Side-chain replacements in a minibinder against HypC

The starting design is a helical minibinder of 94 residues that lies against the [NiFe] hydrogenase maturation protein HypC. Its second and third helices cover target strands and neighbouring loops, while its fourth reaches a target helix. All structures here are predicted, and every binding outcome is computed from them rather than measured.

Target sequence: MCLATVAKVLEVNREKGTAWVDFGGVKREARIDLMPDVKPGEYVLIHTGFIIEKVDEQTAKEILSAWEEVFKAEENALGGYYYPGD

Starting design: SERRERLEKLIDEKIDTLKEIVENPSEDNEELIREAQRIMDEILAIVVEDLSLFEIFRKRFRKFQREYRPKIKAVIAKNKNPILMTLLGIPPNQ

Predicted starting complex, target first:
Amino acid sequence: MCLATVAKVLEVNREKGTAWVDFGGVKREARIDLMPDVKPGEYVLIHTGFIIEKVDEQTAKEILSAWEEVFKAEENALGGYYYPGD
Amino acid sequence: SERRERLEKLIDEKIDTLKEIVENPSEDNEELIREAQRIMDEILAIVVEDLSLFEIFRKRFRKFQREYRPKIKAVIAKNKNPILMTLLGIPPNQ
Repeated sequence: MCLATVAKVLEVNREKGTAWVDFGGVKREARIDLMPDVKPGEYVLIHTGFIIEKVDEQTAKEILSAWEEVFKAEENALGGYYYPGD
Repeated sequence: SERRERLEKLIDEKIDTLKEIVENPSEDNEELIREAQRIMDEILAIVVEDLSLFEIFRKRFRKFQREYRPKIKAVIAKNKNPILMTLLGIPPNQ
């Protein structure tokens, strides 16, 4: 389960109530129940599979950069942030 | 309503717990992350059933972020963990 992350919205399926998001090249599905007005191209915070906030690109890049350092370490891979959400 | 007032107060109490975590952060990074994550999970469970409660949470959480920004930045700078950055909503550098 993905506990907390930032991602870029790729497409939104309002009938399903979900959005596909891009987390560092990994596509995942997140729920839009709390932020139904998200649009493709926006950066968002995701907590426990829900989009909970919109973030500006600069903030998103800083968080994603921190994730790149985690990925490079590989010694302590974070399970919740490496797998696609289903 | 009485139920709504209880849930709003519960949200406030959980935000108060986040303040305590940031004021006296655990030296153990994994414990710090677990504590913050647990509180956010509990808040999410309350607000997912009622969008008006989510809006109340967002307003009060943003107030917490503004008021506690130096301490939040200190916690993140010491850790530079993307999970904490996401949970507390503060980028790692200034």

Each mutant is compared with the parent, the best design up to that point. Replaced residues always belong to the binder, and the partners they contact belong to the target.

The first mutant changes Leu44 to Ile and Gly89 to Tyr. Leu44, in helix 2, rests on His47, while Gly89, in a loop, has no stable partner. The predicted affinity improves, and this mutant becomes the parent. Ile44 adds a contact with Ile52. Tyr89 lies against Leu45, Glu53, Val55 and Thr59 and hydrogen-bonds to Asp56, which the binder's Pro92 now also touches. The ring probably supplies much of the gain by covering surface that glycine cannot reach, although the replacements are not tested separately.

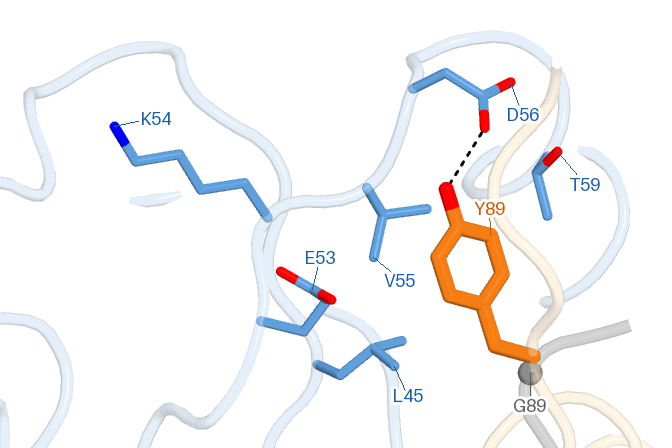
Gly89 to Tyr near target Leu45, Glu53, Val55, Asp56 and Thr59, with the old residue gray, the new one orange and the target blue. Dashes in these pictures mark polar contacts in a single prediction; some don't hold up in repeat predictions, and the text doesn't count them.

The next mutant changes Asp41 to His and Leu51 to Val. Asp41, in helix 2, hydrogen-bonds to His47, and Leu51, in helix 3, leans on Leu34. Incorporating the pair is predicted to leave affinity about the same, so the parent stays. His41 packs against and hydrogen-bonds to Thr48, while Val51 only grazes Asp33. One polar contact seems able to stand in for another.

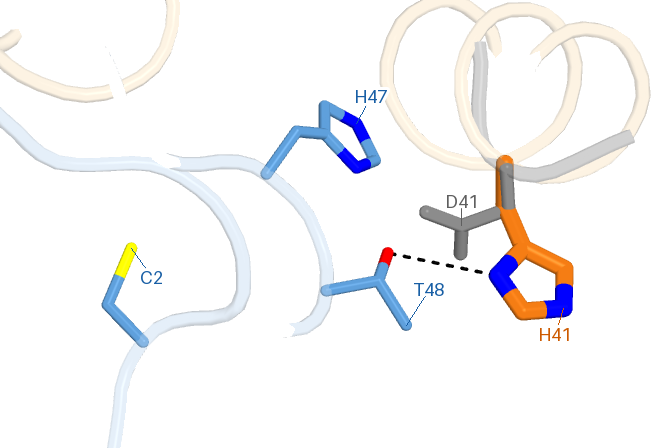
Asp41 to His beside target Cys2, His47 and Thr48.

Val47 to Tyr, Phe54 to Leu and Ile83 to Val are made together. Val47 brushes Leu34, Phe54 covers Leu34 and Ile52, and Ile83 meets Trp67. Compared with the parent, this mutant shows a large predicted loss of affinity. Tyr47 and Leu54 both touch Leu34 and Val83 keeps Trp67, but position 54 loses Ile52, and the binder's Arg58 loses its salt bridge to Glu53. Crowding around Leu34 and reduced coverage of the strand may both contribute.

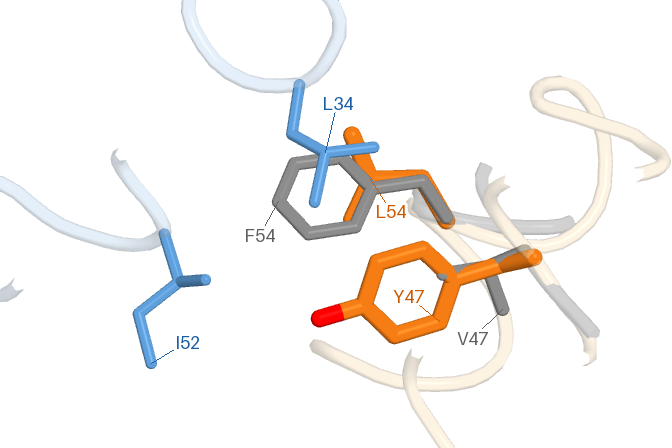
Phe54 to Leu and Val47 to Tyr with target Leu34 and Ile52.

Met40 to Ile is paired with Thr86 to Asp. Met40 lies on His47, and Thr86, in helix 4, sits against Ala4 and Thr5. The parent is predicted to be much the better binder. The mutant cannot be placed reliably on the target. Burying a carboxylate beside alanine would be costly, though the branched Ile40 could also be responsible.

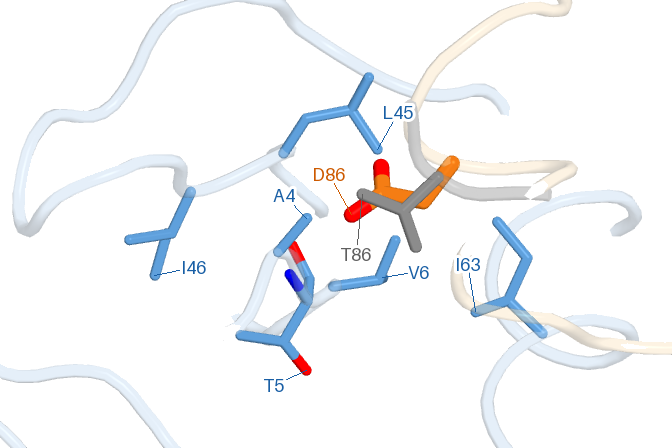
Thr86 to Asp, laid onto the parent's pose, near target Ala4, Thr5, Leu45 and Ile63.

Another mutant combines Pro82 to Met, Thr86 to Leu and Tyr89 to Ser. Pro82 nestles against Ala66, Trp67 and Val70, Thr86 against Ala4 and Thr5, and Tyr89 against the patch around Val55. The predicted affinity declines sharply. The binder shifts, none of the new residues holds a stable contact, and its Met85 and Pro92 leave Glu62 and Asp56. Disturbing neighbouring anchors together probably releases this end of the interface.

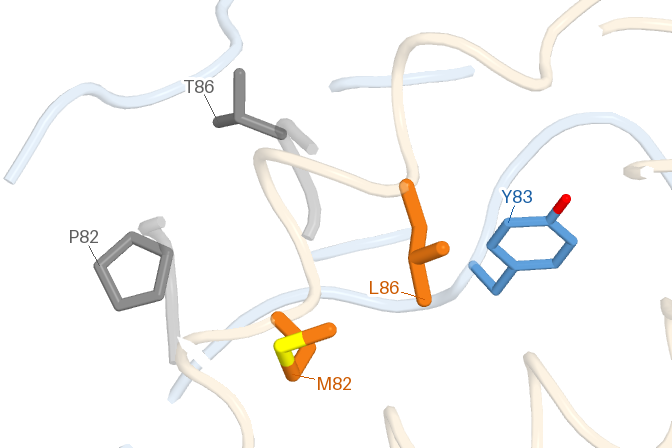
Thr86 to Leu and Pro82 to Met, with the parent laid onto the new pose and target Tyr83 drawn.

Ile44 to Ser comes with Ile83 to Val. Ile44 touches His47 and Ile52, and Ile83 touches Trp67. These replacements are expected to reduce affinity. Ser44 hydrogen-bonds to His47 but gives up the packing, whereas Val83 keeps Trp67 and adds Leu3. A hydrogen bond may be poor compensation for lost nonpolar surface, though Val83 cannot be excluded as a cause.

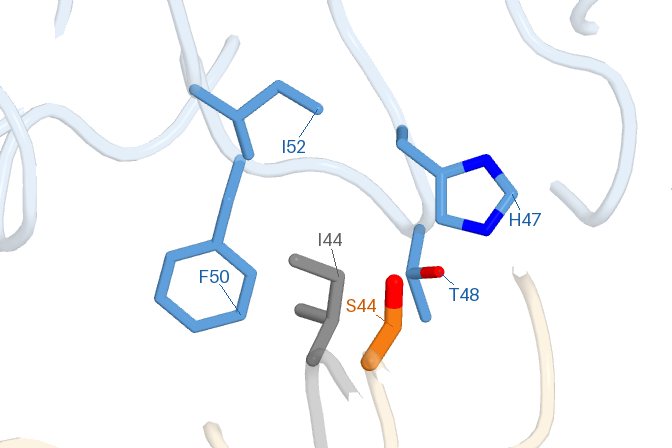
Ile44 to Ser among target His47, Thr48, Phe50 and Ile52.

Met40 to Thr and Thr86 to Tyr revisit the contacts with His47 and with Ala4 and Thr5, respectively. Relative to the parent, the mutant shows a large loss of predicted affinity. No dependable pose emerges. Tyrosine may be too bulky for the space at position 86, and threonine too short to replace methionine.

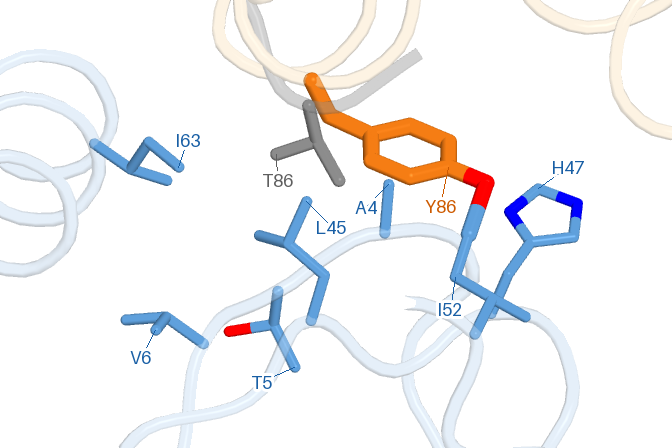
Thr86 to Tyr near target Ala4, Thr5, Leu45 and Ile63.

The following mutant changes Gln37 to Met and Phe61 to Lys. Gln37, in helix 2, hydrogen-bonds to the backbone of Cys2, while Phe61, in helix 3, has no regular partner. The parent is outperformed in the prediction, and both replacements are carried forward. Met37 only skims Cys2 and His47, and the binder's Ile44 loses His47. Lys61 takes over the salt bridge to Glu53 from the binder's Arg58. Lysine may be better placed to meet this acid, but an exchange of bridges does not fully explain the gain.

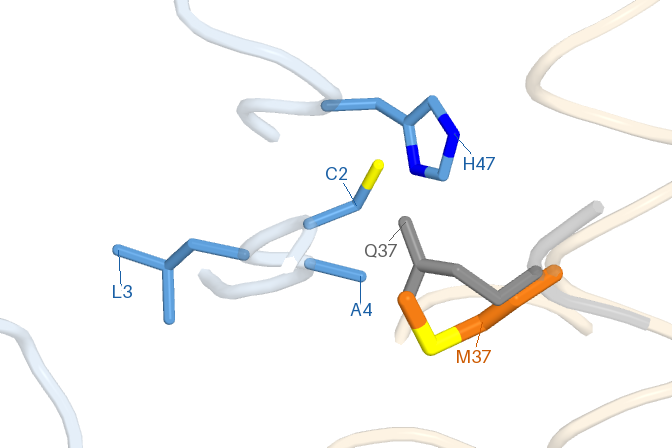
Gln37 to Met beside target Cys2, Leu3, Ala4 and His47.

Lys9 to Arg and Lys80 to Arg both preserve charge. Lys9, in helix 1, makes no lasting contact, and Lys80, in a loop, just reaches Ala66. The predicted affinity holds steady, and neither is kept. Arg9 remains free of the target, while Arg80 packs against Ala66 and forms a salt bridge with Glu69. An exposed bridge may add little because water competes for both charges.

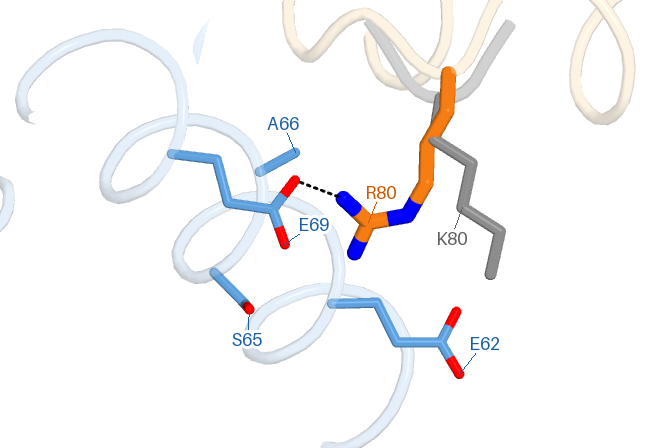
Lys80 to Arg near target Glu62, Ser65, Ala66 and Glu69.

Val47 to Gln, Pro82 to Ser and Leu87 to Ile alter a light contact with Leu34, the packing against Ala66, Trp67 and Val70, and a contact with Ala4. Incorporating them is predicted to reduce affinity greatly. The model finds no convincing placement. Small, polar serine plausibly covers the target helix poorly, but its effect cannot be separated from the others.

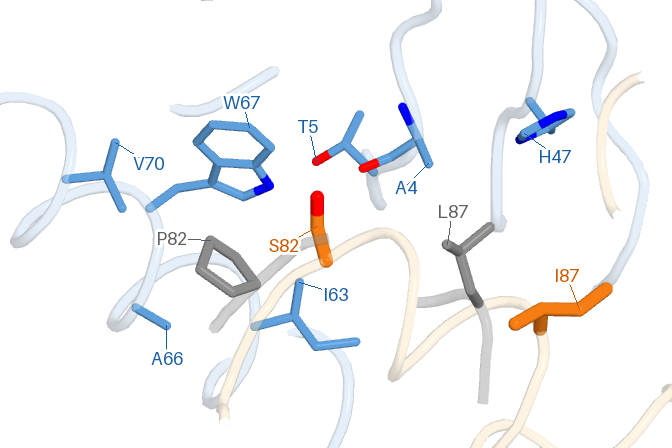
Pro82 to Ser and Leu87 to Ile, laid onto the parent's pose, near target Ala4, Ala66, Trp67 and Val70.

Asp41 to Leu joins Met85 to Trp and Thr86 to Tyr. Asp41 hydrogen-bonds to His47 and Thr48, Met85 lies on Glu62 and Ile63, and Thr86 touches Ala4, Thr5 and Leu45. Against the parent, the predicted loss of affinity is large. Again the pose is uncertain. Leucine cannot supply aspartate's side-chain hydrogen bonds, and adjacent large rings probably overcrowd helix 4.

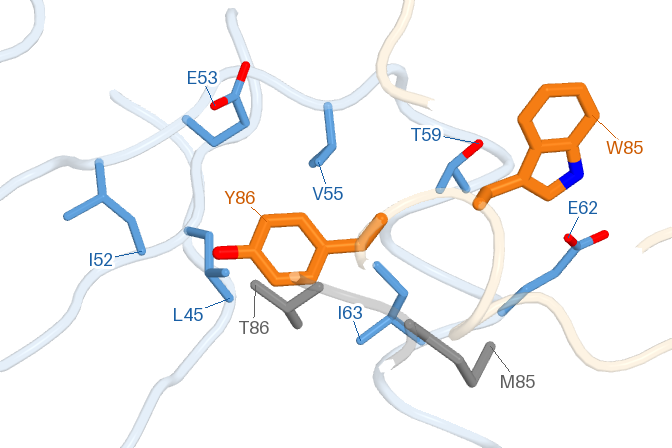
Thr86 to Tyr and Met85 to Trp near target Leu45, Ile52, Glu62 and Ile63.

Phe54 to Met is combined with Pro82 to Arg. Phe54 contacts Leu34, Met35 and Ile52, and Pro82 contacts Ala66, Trp67 and Val70. The parent is roughly matched in predicted binding and is retained. Met54 keeps only Leu34, but the binder's Met40 picks up Ile52 and its Ile44 gains Leu34 and His47, which may compensate. Arg82 still lies on Trp67 and Val70, presumably through the nonpolar part of its side chain.

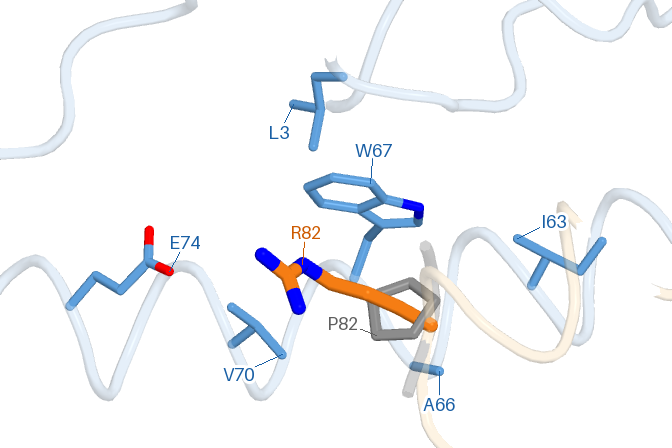
Pro82 to Arg beside target Ala66, Trp67, Val70 and Glu74.

Leu51 to Tyr and Thr86 to Asn change the residues resting on Leu34 and on Ala4, Thr5 and Leu45, respectively. The predicted affinity falls steeply. Tyr51 keeps Leu34 and hydrogen-bonds to Asp33, while Asn86 loses Thr5. The binder's Tyr89 slips off Leu45 and Glu53, and the bridge to Glu53 passes from its Lys61 back to Arg58. A poor fit at position 86 may unseat the nearby ring, although Tyr51 could contribute.

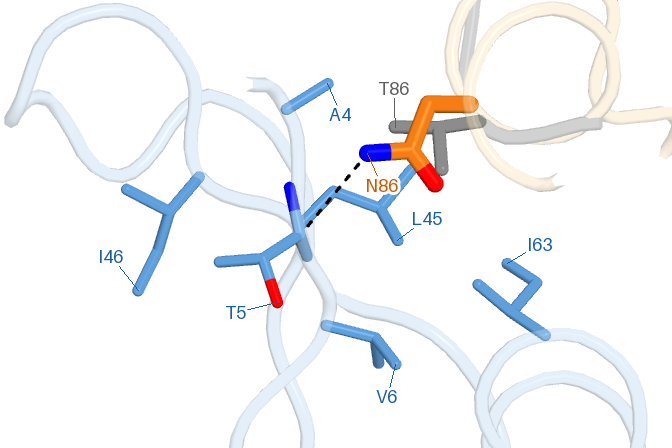
Thr86 to Asn near target Ala4, Thr5, Leu45 and Ile63.

Lys14 to Leu and Glu30 to Arg accompany a second use of Lys80 to Arg. The first two have no consistent target partner, and Lys80 grazes Ala66. This set is predicted to boost affinity and becomes the parent. Arg80 bridges to Glu69 and the binder's Ile44 gains Phe50, although a few contacts elsewhere lapse. Leu14 and Arg30 stay off the target. Since the same bridge brought no gain earlier, the contacts do not explain the result, and effects on the binder's fold or overall charge are possible.

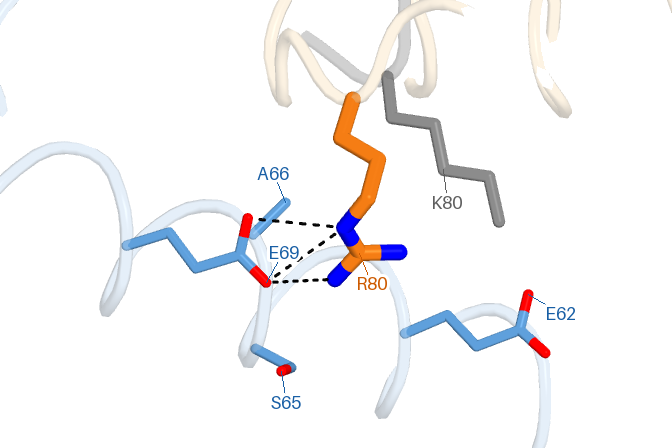
Lys80 to Arg with target Glu62, Ser65, Ala66 and Glu69.

Asp41 to Ile is paired with Phe54 to Tyr. Asp41 hydrogen-bonds to His47 and Thr48, and Phe54 covers Leu34 and Ile52. Compared with the parent, the mutant loses predicted affinity. Ile41 scarcely reaches Thr48, while Tyr54 keeps Leu34 but trades packing on Ile52 for a hydrogen bond to its backbone. The lost polar contacts at position 41 are a likely cause, given that histidine was tolerated there.

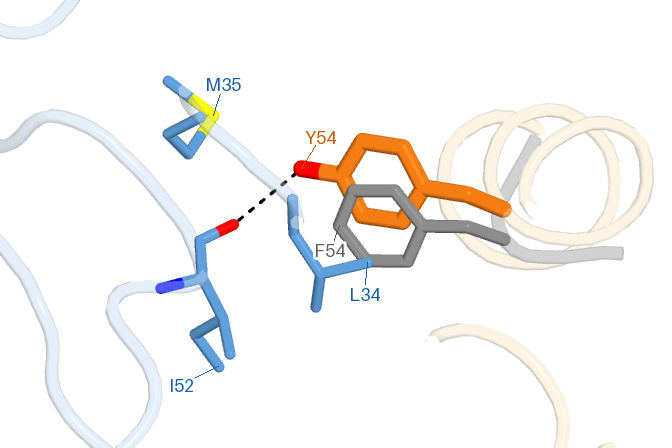
Phe54 to Tyr beside target Leu34, Met35 and Ile52.

Lys61 to Ser and Tyr89 to Lys replace the salt-bridge partner of Glu53 and the ring that spans Leu45, Glu53, Val55 and Thr59 and bonds to Asp56. The parent remains the better predicted binder. Ser61 makes no stable contact and Lys89 retains only Leu45. The binder's Arg80 gains a hydrogen bond to Ser65, apparently too little to offset these losses.

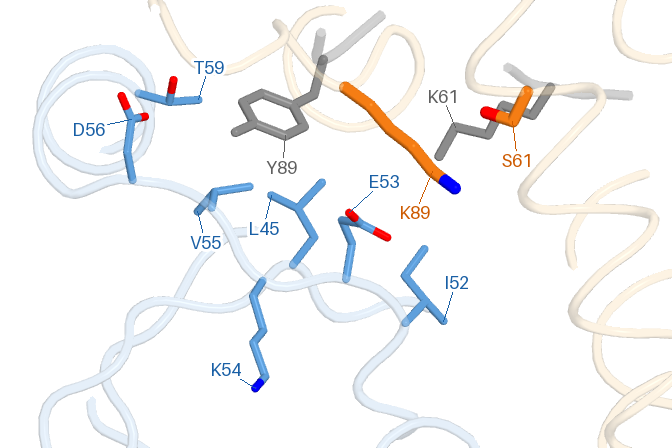
Tyr89 to Lys and Lys61 to Ser near target Leu45, Glu53, Val55, Asp56 and Thr59.

Met40 to Phe, Arg80 to Lys and Tyr89 to Phe affect the packing on His47, the bridge to Glu69 and the ring bonded to Asp56. The predicted affinity declines greatly. Phe40 touches His47 and Ile52, and Lys80 only skims Ala66. Phe89 keeps Leu45, Val55 and Thr59 but loses Glu53 and Asp56, and the binder's Lys61 also leaves Glu53. The tyrosine hydroxyl may matter, though the losses are too widespread to single it out.

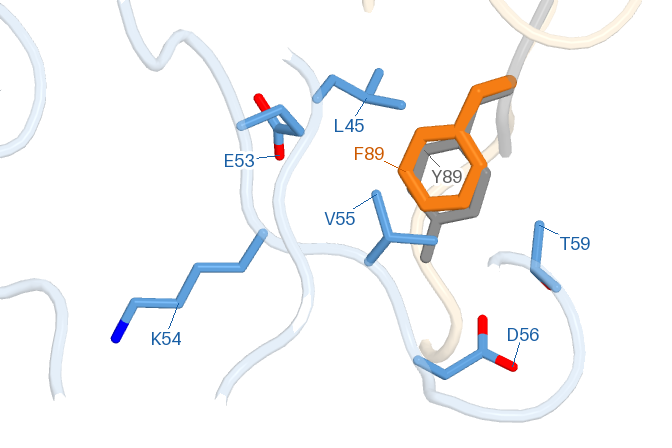
Tyr89 to Phe among target Leu45, Glu53, Val55, Asp56 and Thr59.

Ile44 to Leu, Leu51 to Pro and Asn79 to Phe are introduced together. Ile44 rests on His47 and Phe50, Leu51 on Leu34, and Asn79 has no steady partner. Incorporating them is expected to lower affinity. Leu44 exchanges Phe50 for Ile52, Pro51 hardly meets Leu34, and Phe79 finds no partner. Because valine at 51 also lost Leu34 without evident cost, proline's effect on the helix is a likelier cause than that contact alone.

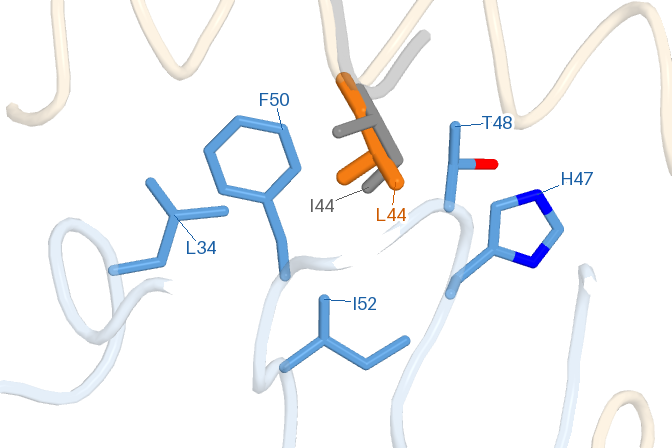
Ile44 to Leu near target Leu34, His47, Phe50 and Ile52.

Arg38 to Gln is combined with Asp41 to Asn. Arg38 makes no lasting contact, while Asp41 bonds to His47 and Thr48. Relative to the parent, predicted affinity is essentially unchanged, and the parent stays. Gln38 remains unengaged and Asn41 keeps the bond to Thr48, suggesting that hydrogen bonding matters more here than negative charge.

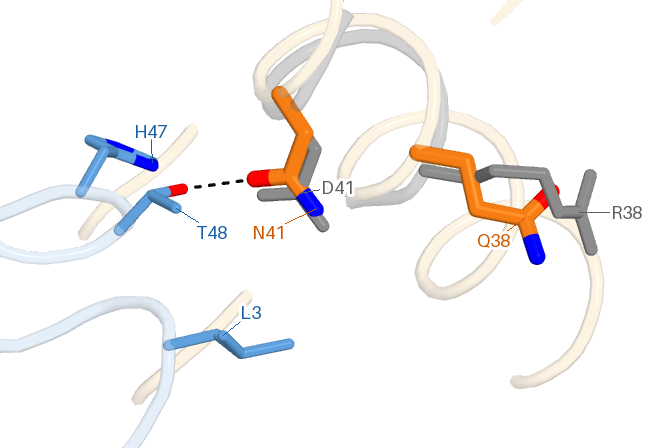
Asp41 to Asn and Arg38 to Gln beside target Leu3, His47 and Thr48.

The best design overall carries Lys14 to Leu, Glu30 to Arg, Gln37 to Met, Leu44 to Ile, Phe61 to Lys, Lys80 to Arg and Gly89 to Tyr. It is predicted to bind far better than the starting design, with a confidently modelled interface.

Final design: SERRERLEKLIDELIDTLKEIVENPSEDNRELIREAMRIMDEIIAIVVEDLSLFEIFRKRKRKFQREYRPKIKAVIAKNRNPILMTLLYIPPNQ

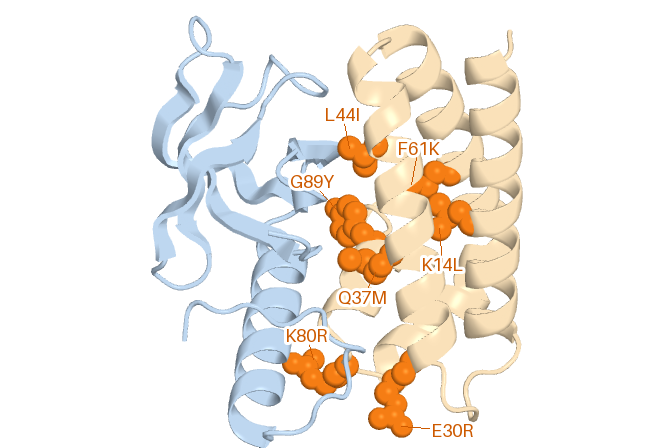
The final complex, with the target pale blue, the binder pale orange and side chains that differ from the start as orange spheres.

The predictions favor nonpolar coverage of HypC, edged with polar contacts. On the binder, Met37, Met40 and Ile44 surround the target's His47, while Val47, Val48, Leu51 and Phe54 cover its patch of Leu34, Phe50 and Ile52. Position 41 suits a side chain that can hydrogen-bond to Thr48, whether Asp, Asn or His. Pro82, Ile83 and Met85 pack against the target helix, with arginine also tolerated at 82. Tyrosine at 89 offers both a ring for Leu45, Val55 and Thr59 and hydrogen bonding to Asp56. Basic residues at 61 and 80 complement Glu53 and Glu69, although the latter bridge shows no benefit by itself.

The predictions argue most consistently against replacing the compact Thr86, since every mutant with a larger or more polar residue there fares far worse. They also disfavor replacing Met40 or Tyr89, or placing an aliphatic residue at 41, serine at 44 or proline at 51. Each of these was tested alongside other replacements, so these cautions remain inferences.